# An Antibody Fv on Ribosome-Binding Factor A, Substitution by Substitution

The target is ribosome-binding factor A from Bacillota.

Target sequence: MGIRQEKINEQTQRELNEIIRSVKDYRITSVLFNITAARVSKDLSVAKIYYSALPTGKNAVDIKEINKGLVSANGYIRSELAKRLNLRITPKLTFEFDNTVEKAMHIEKVLKEIDDESINKQNS

Starting antibody Fv, heavy chain (H:) and light chain (L:), each numbered sequentially from its first residue: VH: QVKLVQSGAEVKKPGASVKVSCKASGYTFTDNDIAWVRQAPGQGLEWIGEIDPYNGNANYAQKFQGRATMTADTSTSTVYMELSSLRSEDTAVYYCARISDDKQGMDVWGQGTTVTVSS VL: DIQMTQSPSSLSASVGDRVTITCQASQDISGYLNWYQQKPGKAPKLLIYYADSLESGVPSRFSGSGSGTDYTFTISSLQPEDIATYYCQQMVFTPVTFGGGTKVEIK

Every structure and every verdict on binding below was computed by structure prediction; none was measured.

## Light-chain CDR1 and heavy-chain CDR3 around Leu44

Step 1 tried L:Y32W on the starting design, the first template. Against the target, L:Y32W made for a worse binder, by prediction, and the template stayed. L:Tyr32, in CDR1, had used its side chain to hydrogen-bond target Gln5 and the backbone of target Lys42, while resting against Lys42 and Leu44. With L:Trp32 the model no longer settled on a reliable pose. Tryptophan is also aromatic, but it is bulkier and lacks tyrosine's hydroxyl, so it probably could not replace those polar contacts.

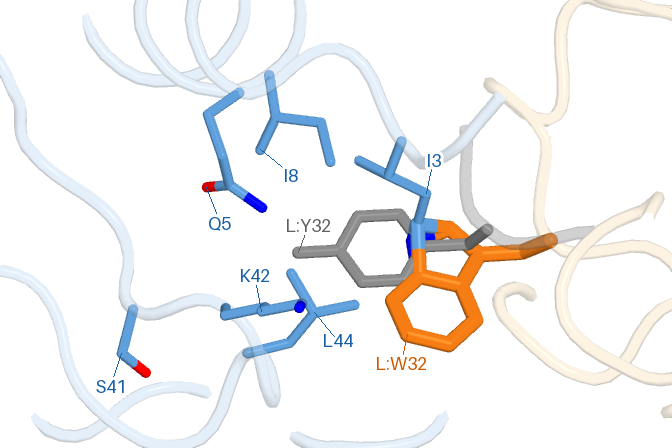
L:Y32W with target residues Gln5, Lys42 and Leu44 among those drawn; the old side chain is gray, the new one orange and the target blue. Dashes in these pictures mark polar contacts in a single prediction; the description keeps to bonds found in a majority of the models.

Step 2 turned to heavy-chain CDR3. Variant H:Q104F on the binder; predicted affinity decreased greatly relative to the template, which was kept. The side chain of H:Gln104 had hydrogen-bonded both target Arg88 and the backbone of target Asp43, and it also lay against target Leu44. With H:Phe104, no trustworthy pose emerged. Phenylalanine's side chain cannot form hydrogen bonds of this kind, which likely explains much of the drop.

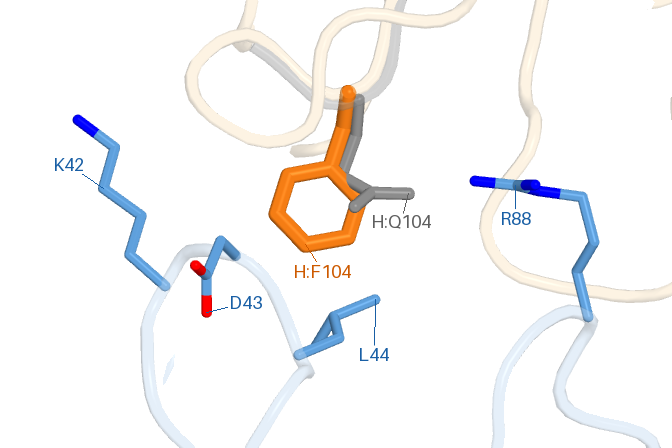
H:Q104F, laid onto the earlier design's pose, near target residues Asp43, Leu44 and Arg88.

Step 3 moved one residue along the same loop. Seemingly, the H:G105A variant's predicted affinity for the target, compared with that of the template, was about the same, so the template did not change. Neither H:Gly105 nor H:Ala105 made a lasting contact with the target. Close by, H:Gln104 and L:Val92 both lost their packing against target Leu44, yet the prediction hardly moved. The contacts do not explain why that loss cost so little.

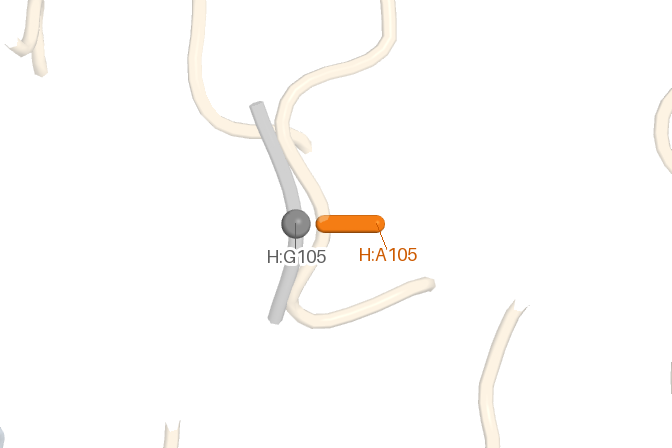
H:G105A, with no target residue close enough to be drawn.

## Heavy-chain CDR2 and CDR1

Step 4 changed a residue in heavy-chain CDR2. Basically, H:N57D was predicted to push binding nowhere, and the template stayed in place. Asparagine and aspartate are similar in size, but aspartate carries a negative charge. Neither had a steady partner on the target, so the new charge probably had little to act on. H:Gln104 again lost its packing on target Leu44, and again the prediction held level.

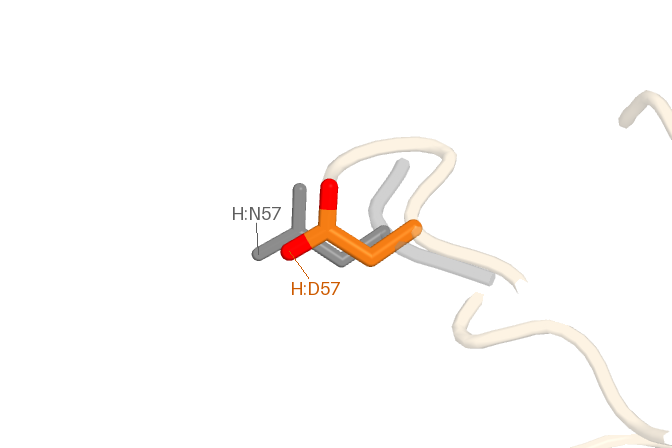
H:N57D, with no target residue close enough to be drawn.

Step 5 moved to heavy-chain CDR1. Against the target, H:D33Y made for a better binder, according to the prediction, and it became the new template. H:Asp33 had only grazed target Arg88 and Ile89, whereas H:Tyr33 packed against Ile89. The larger aromatic side chain probably offered this nonpolar residue more surface than a small charged one could.

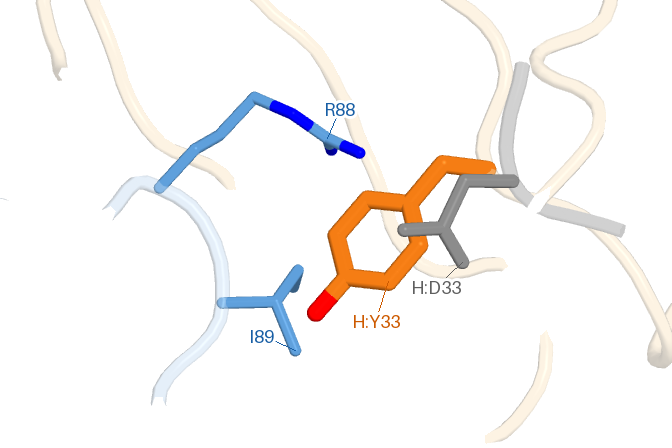
H:D33Y beside target residues Arg88 and Ile89.

## Light-chain CDR3 along Asn86, Leu87 and Arg88

Step 6 combined four substitutions. Variant H:N57E/H:D101S/L:G31D/L:T94P on the binder; predicted affinity decreased relative to the template, which was retained. In light-chain CDR3, L:Thr94 had shared a backbone-to-backbone hydrogen bond with target Asn86. L:Pro94 lost it, although it packed against Asn86, Leu87 and Arg88. In CDR1, L:Asp31 now lay against target Arg4, which L:Gly31 had merely brushed. H:Glu57 found no steady contact, and H:Ser101 touched target Asp43 as lightly as H:Asp101 had. Elsewhere, L:Tyr50 gained a side-chain hydrogen bond to the backbone of Lys42, while L:Asp28 lost its packing on Lys7 and L:Val92 lost its packing on Leu44. The missing backbone bond at position 94 is a plausible cost, but nothing here separates the four changes.

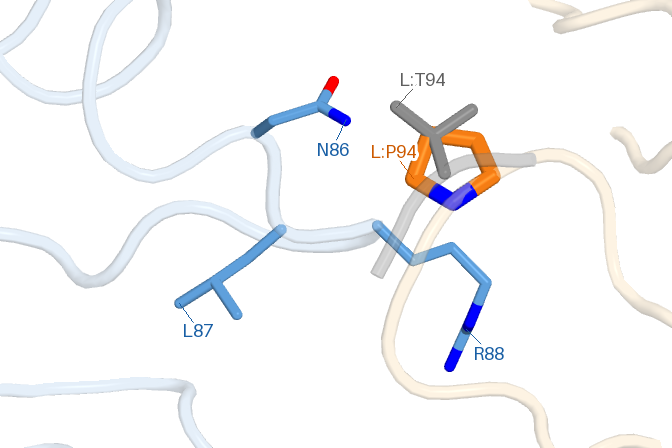
L:T94P against target residues Asn86, Leu87 and Arg88.

Step 7 stayed in light-chain CDR3. Seemingly, the L:V92L variant's predicted affinity for the target, compared with that of the template, was higher, and the variant became the template. L:Val92 had packed on target Leu44 and shared a backbone-to-backbone hydrogen bond with target Arg88. L:Leu92 kept both and reached Leu87 as well. Leucine's extra length probably suited this greasy patch. H:Gln104 also gained packing on Asp43.

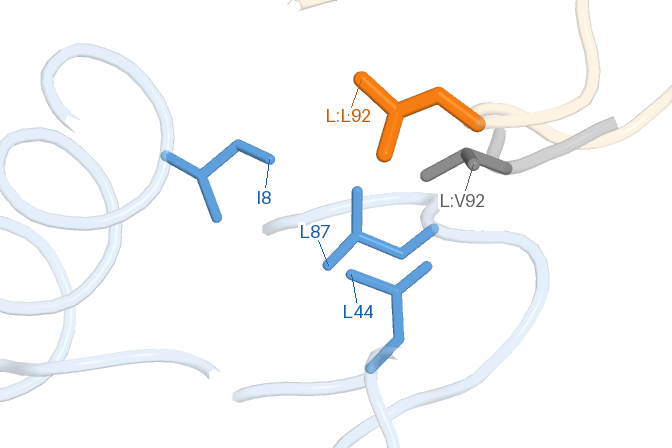
L:V92L among target residues Ile8, Leu44 and Leu87.

Step 8 changed the neighboring residue. Basically, L:M91D was predicted to push binding downward, so the template stood. L:Met91 had packed its long side chain along target Arg88. L:Asp91 gave up that packing and made a backbone hydrogen bond to Arg88, but no salt bridge appeared despite the opposite charges. The heavy chain shifted too: H:Lys103 gained contacts with Arg88 and Ile89, H:Ile99 lost its packing on Arg88, and H:Gln104 exchanged its contacts with Asp43 for packing on Lys42. A short, charged side chain was probably a poor substitute for methionine's nonpolar surface.

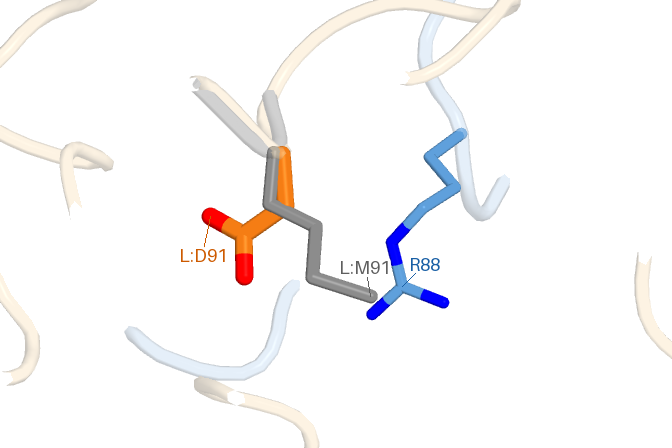
L:M91D beside target residue Arg88.

## Light-chain CDR2 beside Arg4

Step 9 moved to light-chain CDR2. Against the target, L:A51I made for a much worse binder in the prediction, and the template was unchanged. L:Ala51 had only skimmed target Arg4, while L:Ile51 packed on it. In exchange, the backbone hydrogen bonds from L:Tyr50 and L:Gly66 to Arg4 both disappeared. The added bulk probably disturbed a closely fitted spot.

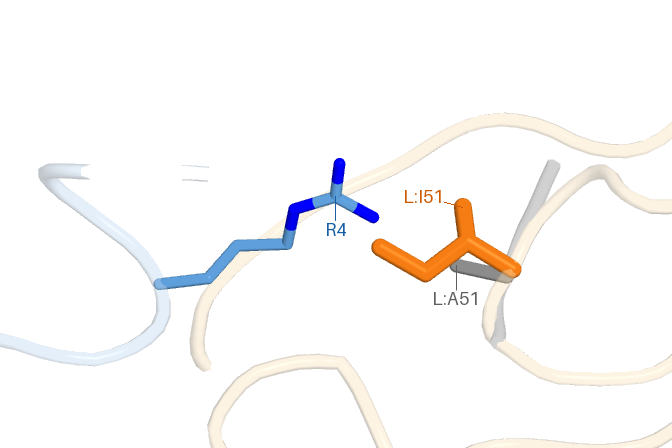
L:A51I beside target residue Arg4.

## Light-chain CDR3 and CDR1 facing the helices

Step 10 joined three substitutions. Variant H:Y54K/H:D101S/L:F93Y on the binder; predicted affinity increased relative to the template, and the trio was carried forward. L:Phe93 had packed on target Leu87. L:Tyr93 kept that packing and added a hydrogen bond to target Gln11, something tyrosine's hydroxyl makes possible. Position H:54 had no steady contact before or after, and H:Ser101 still met Asp43 only lightly. The tyrosine is the clearest candidate for the gain, but it was not tested alone.

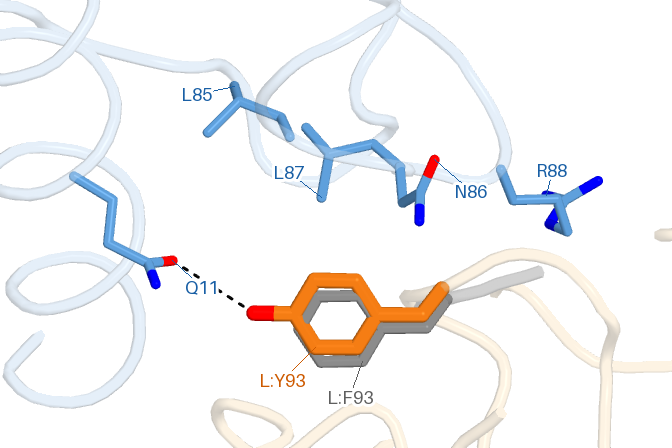
L:F93Y near target residues Gln11 and Leu87, with Leu85, Asn86 and Arg88 also drawn.

Step 11 tested light-chain CDR1. Seemingly, the L:I29V variant's predicted affinity for the target, compared with that of the template, was about the same, and the template remained. Neither L:Ile29 nor L:Val29 held a steady contact with the target. Both are nonpolar and differ little in size, so a flat result is unsurprising.

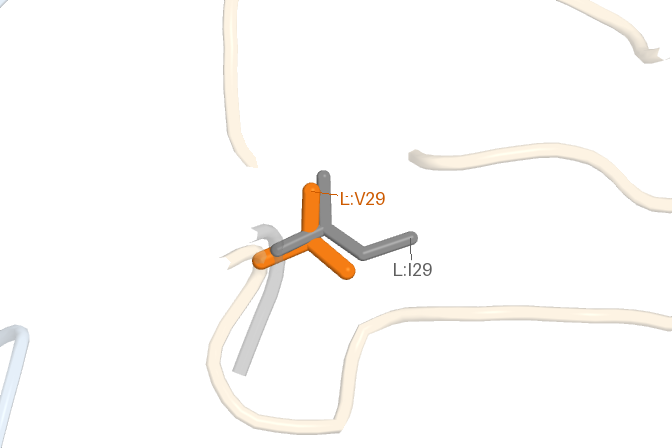
L:I29V, with no target residue close enough to be drawn.

## The target's first residues, Met1 to Arg4

Step 12 made four substitutions at once. Basically, H:Y33N/H:N57D/H:G105A/L:Y50T was predicted to push binding strongly upward, and it became the template. L:Tyr50 had packed on target Arg4 and Lys42, with a backbone hydrogen bond to Arg4. L:Thr50 instead packed on Met1 and Ile3 and paired backbone to backbone with Gly2. Around it, L:Asp28 gained a salt bridge with Lys7, H:Gln104 packed on Ile3, and L:Ser30 traded its side-chain bond to the Arg4 backbone for a backbone-to-backbone one. There were losses as well: L:Asp52 gave up its salt bridge with Arg4, and H:Gln104 its bond to the Asp43 backbone. H:Tyr33 no longer had a steady contact in this template, and H:Asn33 only grazed Ile89. H:N57D and H:G105A had each been neutral alone in an earlier template. The smaller L:Thr50 may have let the target's first residues come closer, but the gain belongs to the group.

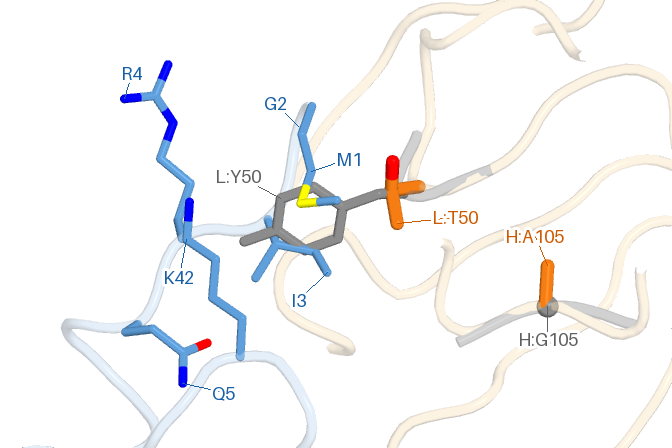
L:Y50T and H:G105A, with target residues Met1, Gly2, Ile3 and Arg4 among those drawn.

Step 13 returned to light-chain CDR1. Against the target, L:G31L made for a far worse binder, as modelled, and the template held. L:Gly31 had lightly touched Gly2 and Ile3, whereas L:Leu31 packed on Arg4. Contacts with Ile3 from H:Gln104 and L:Tyr32 vanished, as did the backbone pairing of L:Ser30 with Arg4. A large side chain probably crowded a place where glycine fitted.

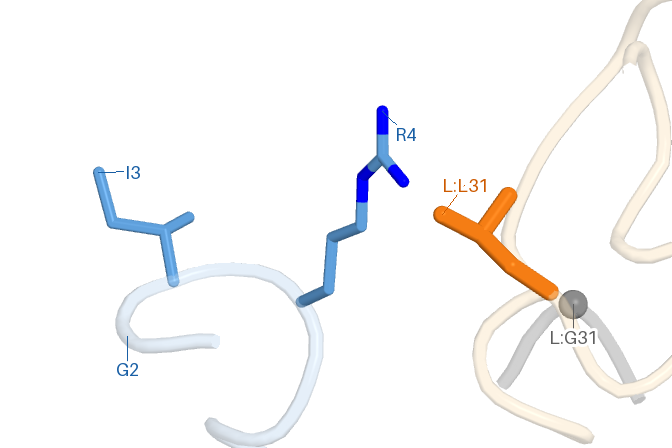
L:G31L near target residues Gly2, Ile3 and Arg4.

## Heavy-chain CDR3 beside Arg88

Step 14 returned to heavy-chain CDR3. Variant H:I99S on the binder; predicted affinity matched to the template, which was not replaced. Both H:Ile99 and H:Ser99 touched target Arg88 only slightly. With so little contact at stake, exchanging a nonpolar side chain for a small polar one probably had little to change.

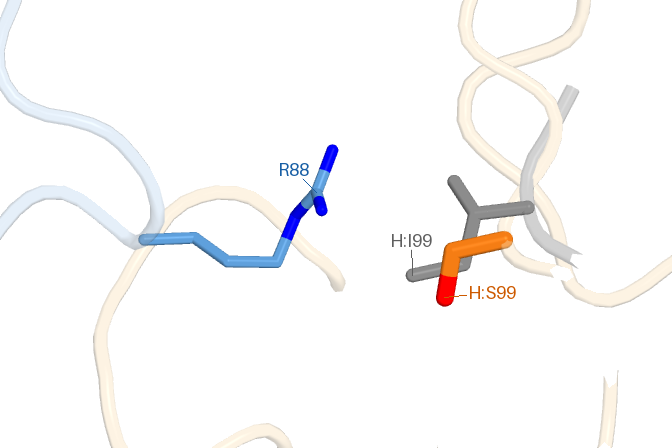
H:I99S beside target residue Arg88.

## The assembled interface

The overall best was the design from Step 12, predicted to bind far better than the starting antibody.

Final antibody Fv, heavy and light chains: VH: QVKLVQSGAEVKKPGASVKVSCKASGYTFTDNNIAWVRQAPGQGLEWIGEIDPKNGDANYAQKFQGRATMTADTSTSTVYMELSSLRSEDTAVYYCARISSDKQAMDVWGQGTTVTVSS VL: DIQMTQSPSSLSASVGDRVTITCQASQDISGYLNWYQQKPGKAPKLLIYTADSLESGVPSRFSGSGSGTDYTFTISSLQPEDIATYYCQQMLYTPVTFGGGTKVEIK

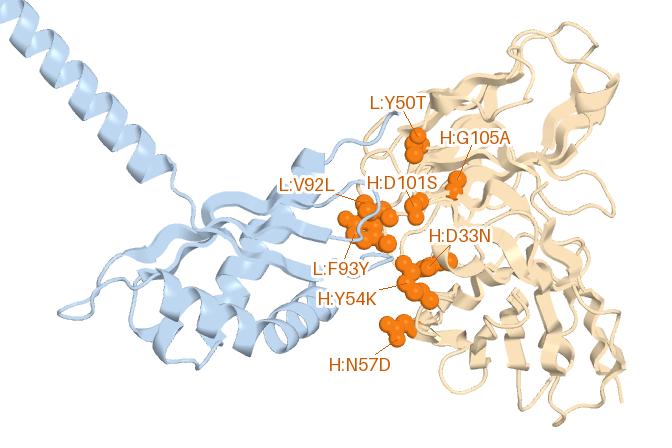
The whole final complex, with the target pale blue, the binder pale orange and the side chains that differ from the start shown as orange spheres.

## What this target wants from a binder

The predictions favor a light chain that carries most of the interface. At L:32 they favor tyrosine, which combines aromatic surface with hydrogen bonds to Gln5 and the Lys42 backbone. At L:91 and L:92 they favor nonpolar side chains, methionine along Arg88 and leucine against Ile8, Leu44 and Leu87. Tyrosine at L:93 looks promising, though it was tested only in company, and its bond to Gln11 is absent from the final model while its packing on Leu87 remains.

Around the target's first residues, the predictions favor small side chains: glycine at L:31, alanine at L:51 and, less certainly, threonine at L:50. On the heavy chain, they favor glutamine at H:104, which can hydrogen-bond Arg88. H:Glu50 and L:Asp28 form salt bridges with Arg88 and Lys7 in the final model, but neither was varied.

The predictions advise against bulk at L:31 and L:51, a charged residue at L:91, and aromatic replacements that give up hydrogen bonds at H:104 or L:32. Proline at L:94 is suspect, though unproven. H:99, H:105 and L:29 tolerated the single changes tried, as did H:57 with aspartate. H:33 remains open: tyrosine helped early, yet asparagine belonged to the best combination.